Scientist: The target is an FHA domain-containing protein from a Bdellovibrionales bacterium.

Target sequence: MTQRKRRPRRRAGNKEQSHRLIGWLVSYQNDEMGESHEIRSGRTLISSKNGLDGKVIELHEQSIAAPHSAMNASPQHQLVLQDIFSPSGTFLQRSADKDESKVNGPIEVHHGDWIRIGEQTKFQVCLIDAPHRM

Starting minibinder: NILEKLKEEAVKDIFEEIDKAAEKAGSKKVKERLAEIKEKVKKQAKEIFEEAKDDDPDDVEAIFKKFKKSQKEPLEIWVEAQNAEDDDDDDDDD

Here is the predicted structure of the unmutated complex.
Amino acid sequence: MTQRKRRPRRRAGNKEQSHRLIGWLVSYQNDEMGESHEIRSGRTLISSKNGLDGKVIELHEQSIAAPHSAMNASPQHQLVLQDIFSPSGTFLQRSADKDESKVNGPIEVHHGDWIRIGEQTKFQVCLIDAPHRM
Amino acid sequence: NILEKLKEEAVKDIFEEIDKAAEKAGSKKVKERLAEIKEKVKKQAKEIFEEAKDDDPDDVEAIFKKFKKSQKEPLEIWVEAQNAEDDDDDDDDD
């Protein structure tokens, strides 16, 4: 029966950009029911303004720059975060740690970690486990 | 000596890109921000050099290649955003 296991051709190496869903950034700061932003393979910019090339997560806190941070996500569900010379900074708190650290160069981010963009905006990072199960 | 050459090569390429972007910038604000970015890159390169000076030269070469890549990508993203952004929107320019 089938080519089902075989990828449907539409994606067949032909999707010029891989947009595999690997996780979400989740926050309850602005909406008690929660807000989420998808994380897909490739590059996603975090910025106070849209209109930049590629995928952008637009955030409206005054301290957030345009662009502010970048995420690079692999089809193997790895996520790398880096700061784009933002004046207010990008910060990472590991799920087991009490303290944040400032993100200067690229750093791998894991499921359950918290990131802070600028002075107040925080997200928990949620990543889908092990892509080989899919 | 070899370590300083590796640092200088990594920084030189990044500074050339920053200087080129600053020369093309139409805004004093953008030029000032690029100068700040240049100082940040310089500081980080110095910190990496101090941490790496006792390592094997092959490991140090890999460290500075990684550093160069880590700075060039965000710089390119930042510069491209300035070209696409209408912060200096023609209607509301000075």
């Amino acid at each position: 029966m089938t080519q089902r296991k075989r990828r449907p051709r539409r994606r067949a190496g032909n999707k010029e950009q891989s947009h595999r869903l690997i996780g979400w950034l989740v926050s309850y700061q602005n909406d008690e029911m929660g807000e989420s932003h998808e994380i897909r393979s490739g590059r996603t910019l975090i910025s106070s303004k849209n209109g930049l090339d590629g995928k952008v997560i637009e955030l409206h806190e005054q301290s957030i720059a345009a662009p502010h941070s970048a995420m690079n996500a692999s089809p193997q569900h790895q996520l790398v975060l880096q700061d784009i010379f933002s004046p207010s900074g990008t910060f990472l708190q590991r799920s087991a740690d009490k303290d944040e650290s400032k993100v200067n160069g690229p750093i791998e981010v894991h499921h359950g970690d918290w990131i802070r963009i600028g002075e107040q905006t925080k997200f928990q990072v949620c990543l889908i486990d092990a892509p080989h199960r899919m | 000596n070899i370590l300083e050459k590796l640092k200088e090569e990594a920084v030189k390429d990044i500074f050339e890109e920053i200087d080129k972007a600053a020369e093309k910038a139409g805004s004093k604000k953008v030029k000032e921000r690029l100068a700040e970015i240049k100082e940040k890159v310089k500081k980080q390169a110095k910190e990496i050099f101090e941490e790496a000076k006792d390592d094997d030269p092959d490991d140090v070469e890999a460290i500075f290649k990684k550093f160069k890549k880590s700075q060039k990508e965000p710089l390119e993203i930042w510069v491209e955003a300035q070209n696409a952004e209408d912060d200096d929107d023609d209607d509301d320019d000075d």

Colleague: All structures and binding outcomes here are computed, not measured.

Scientist: With the starting design as the reference, what do binder mutations Q71F and E73Q do?

Colleague: Predicted affinity decreases sharply. F71 rests against target F85, which Q71 only grazed, while Q73 loses a faint contact with target R43. Binder W78 also reaches F85, but binder R33 and V41 let go, so the new packing may displace more useful contacts.

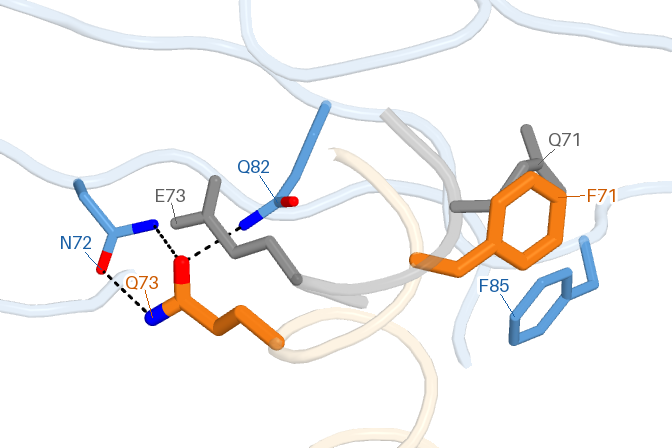
Q71F and E73Q near target N72, Q82 and F85, with the old binder overlaid on the new pose, old side chains gray, new ones orange and target residues blue. These views use one predicted model apiece and draw its polar contacts as dashes; a bond that most other predictions lack is treated as absent in the text.

Scientist: What about I37L, E73I and L75D?

Colleague: They are strongly disfavored by the calculation, which finds no reliable binding position. Binder I37 lay against target F85 and L75 was nearby; a charge beside that aromatic ring could be costly.

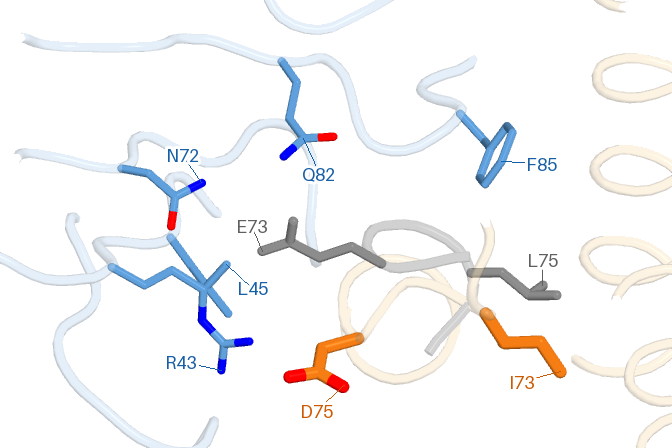
E73I and L75D overlaid on the earlier pose, near target R43, Q82 and F85.

Scientist: And V41A with E73R?

Colleague: This is expected to be a much weaker binder. Alanine falls short of target F85, which valine reached, and R73 brings positive charge near target R43. Binder E80 gains a salt bridge to R43, but binder I77 loses that residue and S70 leaves target P106.

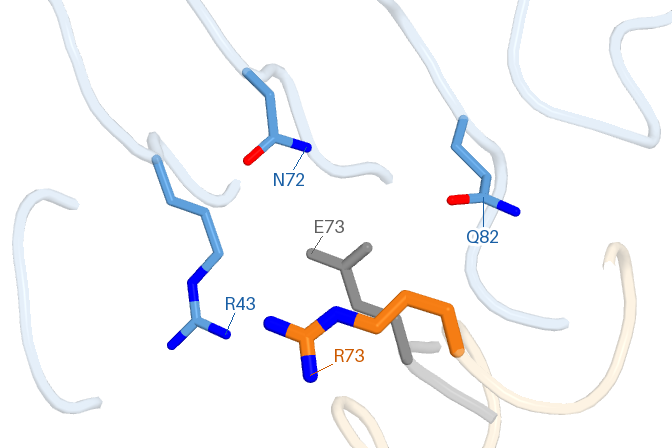
E73R beside target R43, N72 and Q82.

Scientist: How do S70P and A81R fare?

Colleague: The modelled interface deteriorates badly, and the binder sits differently. These positions lose target P106 and P67, respectively. Proline may disturb the binder's third helix, or arginine may be too bulky for the space alanine filled.

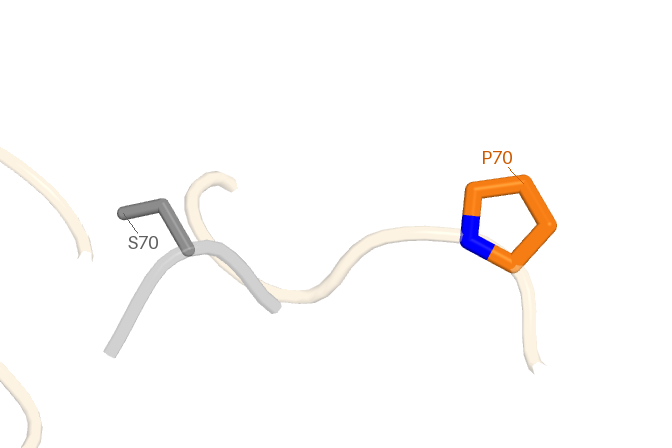
S70P, with the old binder overlaid on the new pose and no target residue close enough to draw.

Scientist: Suppose the trial is S70A, E73Q and Q82Y?

Colleague: That is predicted to be very damaging. Binder A70 still meets target P106, Q73 slips away from target R43, and Y82 loses glutamine's light contact with target A66 and P67. Such small changes hardly explain the drop.

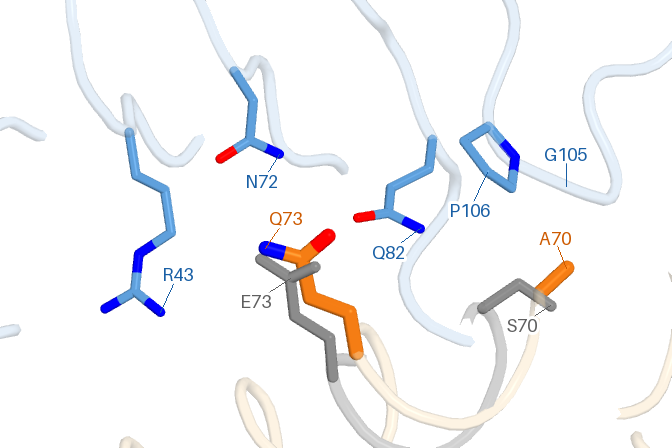
S70A and E73Q near target R43, Q82 and P106.

Scientist: What happens with I37K, E73R and I77A?

Colleague: Predicted affinity decreases steeply, and the binder cannot be placed reliably. Its I37 touched target F85, while I77 spanned target R43, L45, P67 and I84. Charging one hydrophobic contact and trimming the other plausibly undermines both patches.

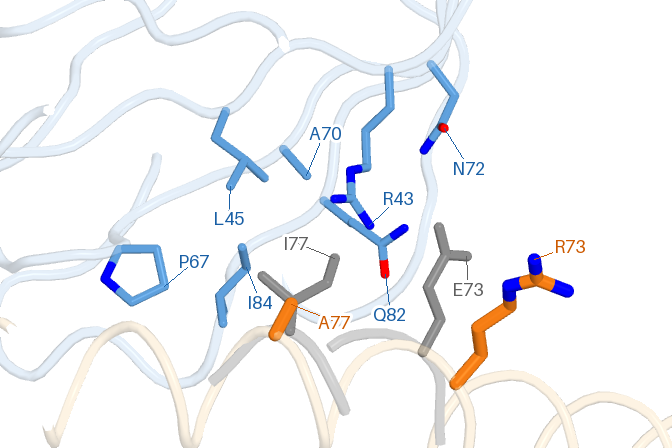
I77A and E73R overlaid on the earlier pose, near target R43, L45, P67 and I84.

Scientist: And Q71V plus L75H?

Colleague: The calculation disfavors them. Both positions skim target F85 before and after, so the contacts offer no explanation.

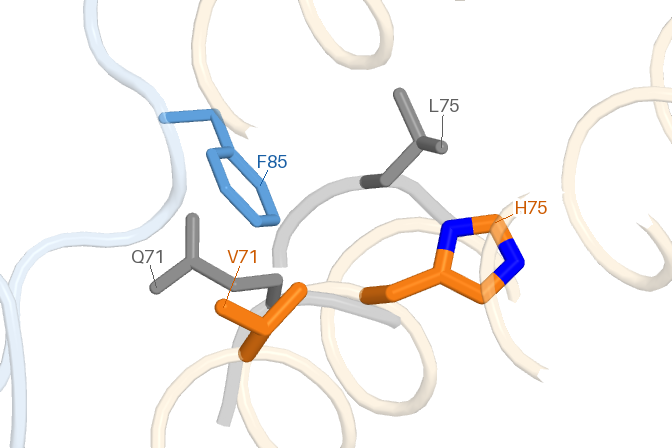
Q71V and L75H beside target F85.

Scientist: What of Q71A with E73T?

Colleague: A weaker binder is expected. Position 71 stays at the fringe of target F85, while T73 brushes target Q82 but no longer R43 or N72. Losing a negative charge near R43 may contribute.

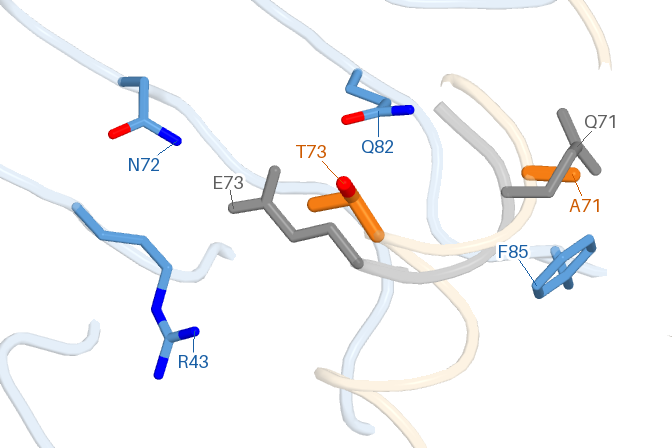
Q71A and E73T near target R43, N72, Q82 and F85.

Scientist: How about K40W, Q71Y and I77V?

Colleague: The modelled interface deteriorates, so the starting design remains the reference. Tryptophan gives up lysine's salt bridge to target D83 and its contact with F85, and the shorter V77 keeps only target L45. Binder V41 also leaves F85. Y71 reaches that ring and binder S70 gains a backbone hydrogen bond to target Q82, apparently without compensating.

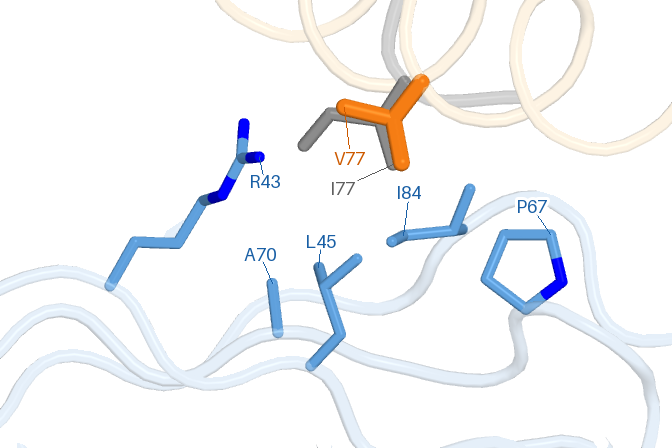
I77V among target R43, L45, P67 and I84.

Scientist: What do V41H, A81H and Q82N bring?

Colleague: A large decrease in predicted affinity. Yet binder H41 retains target F85, H81 adds target L52 to P67, N82 changes little, and binder E73 pairs with target R43. The contacts don't explain this, though burying polar histidines could carry a cost.

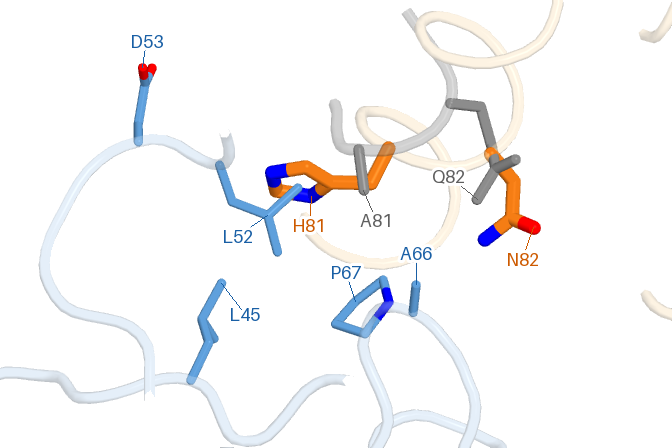
A81H and Q82N near target L52, A66 and P67.

Scientist: And W78F with E85R?

Colleague: Predicted affinity increases, and this becomes the reference. The smaller F78 touches target P67 as well as I84, while R85 gives up the salt bridge to target K49. The binder shifts: its E80 pairs with target R43 and its A81 makes a backbone hydrogen bond with target D53, though contacts with target P106 and L45 go. The new seating may be responsible, but neither mutation can be credited alone.

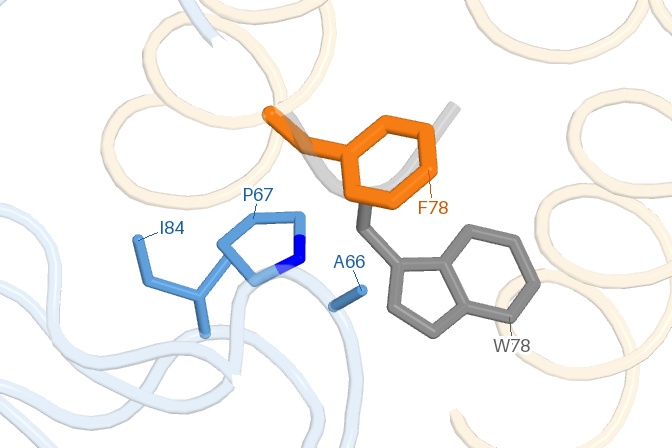
W78F beside target A66, P67 and I84.

Scientist: What about E36L and S70D on that design?

Colleague: They are predicted to be tolerated, without displacing the reference. Position 36 stays off the interface, and D70 only grazes target G105 and P106. Binder R33 adds a hydrogen bond to the backbone of target A66, with no evident benefit.

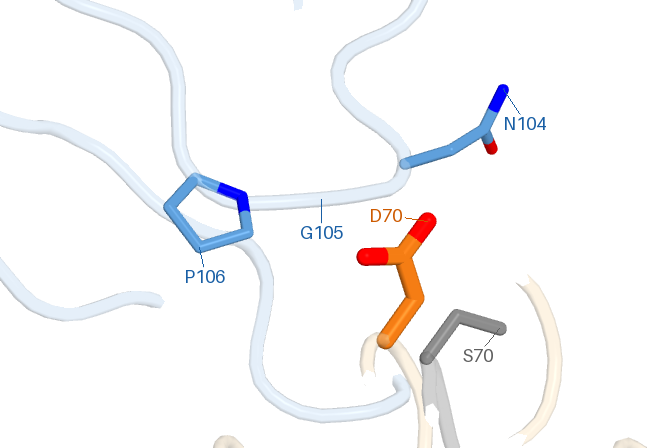
S70D near target N104, G105 and P106.

Scientist: How do R33N, I37L and R85E turn out?

Colleague: They are heavily disfavored by the calculation. Binder R33 hydrogen-bonded to the backbone of target P67, I84 and F85, and the shorter asparagine reaches none of them. L37 keeps target F85, and E85 restores the salt bridge to target K49 as the binder shifts. Losing arginine's hydrogen bonds is a plausible cause.

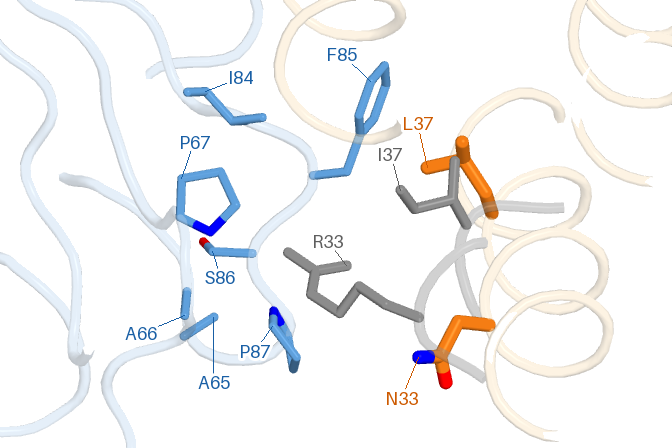
R33N and I37L near target P67, I84 and F85.

Scientist: And L3K with D90E?

Colleague: Predicted affinity is essentially unchanged, and the reference stays. Neither position engages the target before or after. Binder V41 leaves target F85, so that contact seems dispensable here.

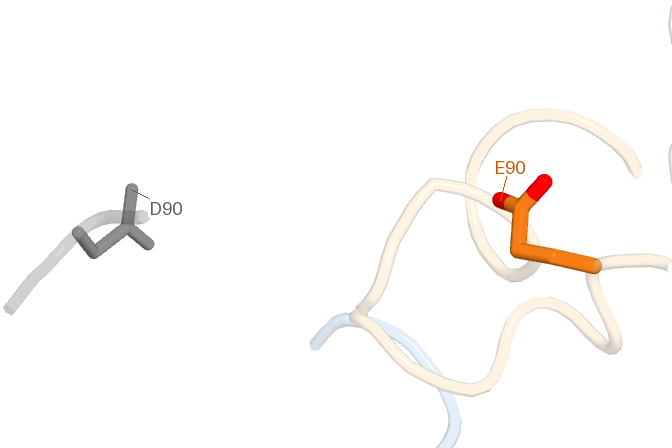
D90E, with the old binder overlaid on the new pose and no target residue close enough to draw.

Scientist: What comes of E73Q, I77Q and D90Q?

Colleague: The combination is predicted to be damaging. Binder Q73 trades a hydrogen bond with target Q82 for contact with P106. Q77 hydrogen-bonds to target R43 but loses target A70, and position 90 remains uninvolved. A polar amide may suit the patch around target I84 less well than isoleucine.

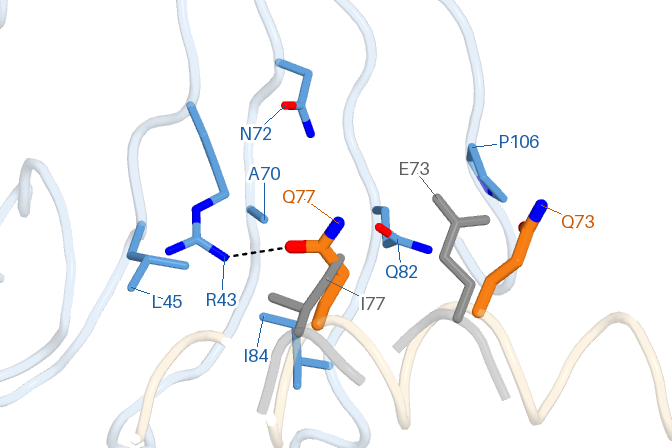
I77Q and E73Q near target R43, Q82, I84 and P106.

Scientist: What about R33M and I77E?

Colleague: A far weaker binder is expected, with no dependable placement. Methionine cannot supply arginine's hydrogen bonds to the target backbone, and glutamate puts charge where isoleucine met target A70 and I84. Either could be responsible.

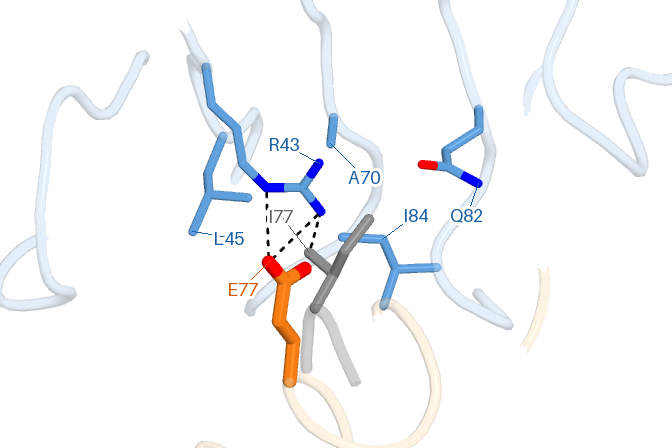
I77E near target R43, L45, A70 and I84.

Scientist: And Q44M, P74A and R85L?

Colleague: The modelled interface improves, making this the reference. Binder M44 lies against target F85 and N104, where glutamine had no lasting contact, and L85 nestles against target K49 and L52. A74 keeps target F85 but loses I84, and may make the helix more regular. As the binder shifts, its S70 and I77 regain target P106 and L45, while F78 disengages. The added hydrophobic packing probably helps, though no mutation is isolated.

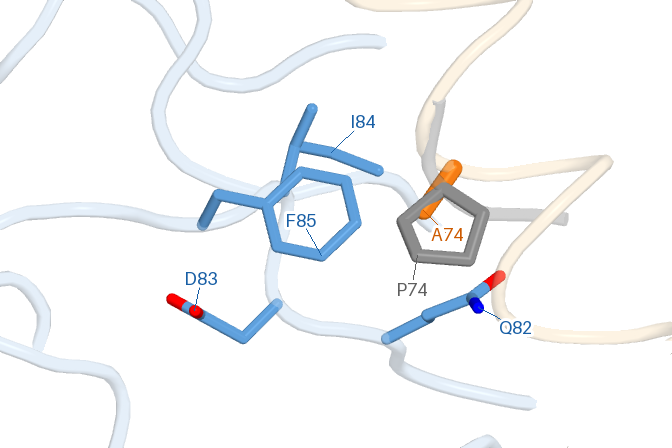
P74A beside target Q82, D83, I84 and F85.

Scientist: How do E16K, I37Q and A81E compare?

Colleague: Predicted affinity decreases greatly. Binder K16 is off the interface, Q37 still touches target F85, and E81 adds hydrogen bonds to the backbone of target G51 and L52. However, binder K40 and Q71 leave F85, and I77 leaves target L45. Polar groups in formerly nonpolar places may cost more than the new bonds return.

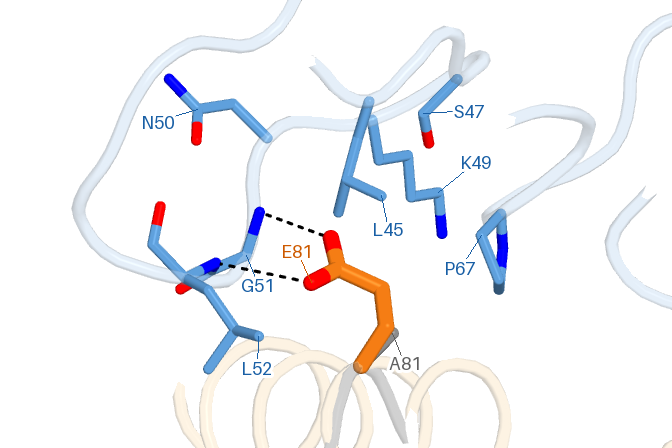
A81E near target G51, L52 and P67.

Scientist: And E32T with I63L?

Colleague: The calculation is indifferent, and the reference stands. Neither binder position has lasting contact with the target before or after.

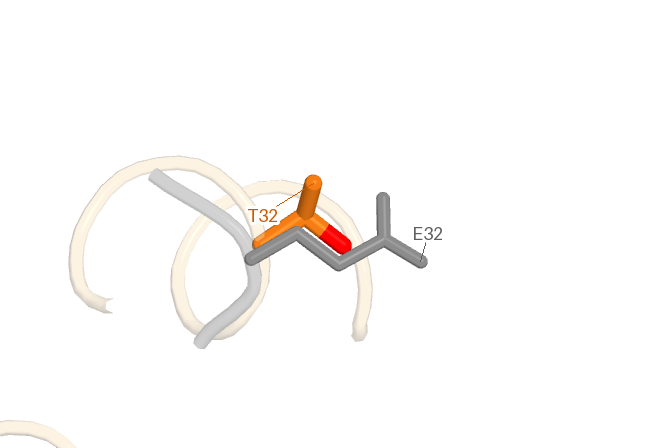
E32T, with no target residue close enough to draw.

Scientist: Which design is best overall?

Colleague: The one carrying Q44M, P74A, W78F and E85L relative to the start. It is expected to be a much stronger binder, and its interface is modelled with confidence.

Final sequence: NILEKLKEEAVKDIFEEIDKAAEKAGSKKVKERLAEIKEKVKKMAKEIFEEAKDDDPDDVEAIFKKFKKSQKEALEIFVEAQNALDDDDDDDDD

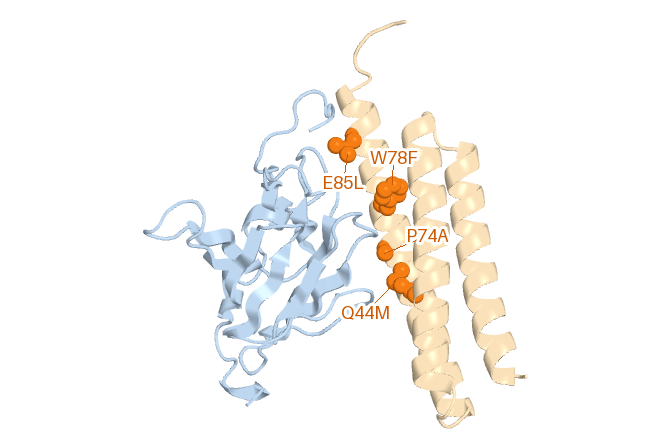
The final complex, with the target pale blue, the binder pale orange and side chains that differ from the start as orange spheres.

Scientist: So what does this target want from a binder?

Colleague: The predictions favor a largely nonpolar cradle for target F85, formed by binder I37, V41, M44 and A74, with K40 and Q71 alongside. They also favor a long hydrogen-bond donor, binder R33, reaching that residue's backbone.

Along the binder's third helix, they favor hydrophobic I77 against target R43, L45 and I84, small A81 against target L52 and P67, and L85 against target K49 and L52. Polar contacts complete the interface: binder E80 pairs with target R43, and binder S70 hydrogen-bonds through the backbone to target Q82.

Every trial replacing binder R33, I37, V41, Q71, E73, I77 or A81 is disfavored, though always with other mutations present, so individual blame is uncertain. The calculations argue against shrinking 77, making 37 or 77 polar, enlarging 81, or removing the negative charge at 73. Extra salt bridges and hydrogen bonds offer no reliable predicted gain, especially when existing packing is lost.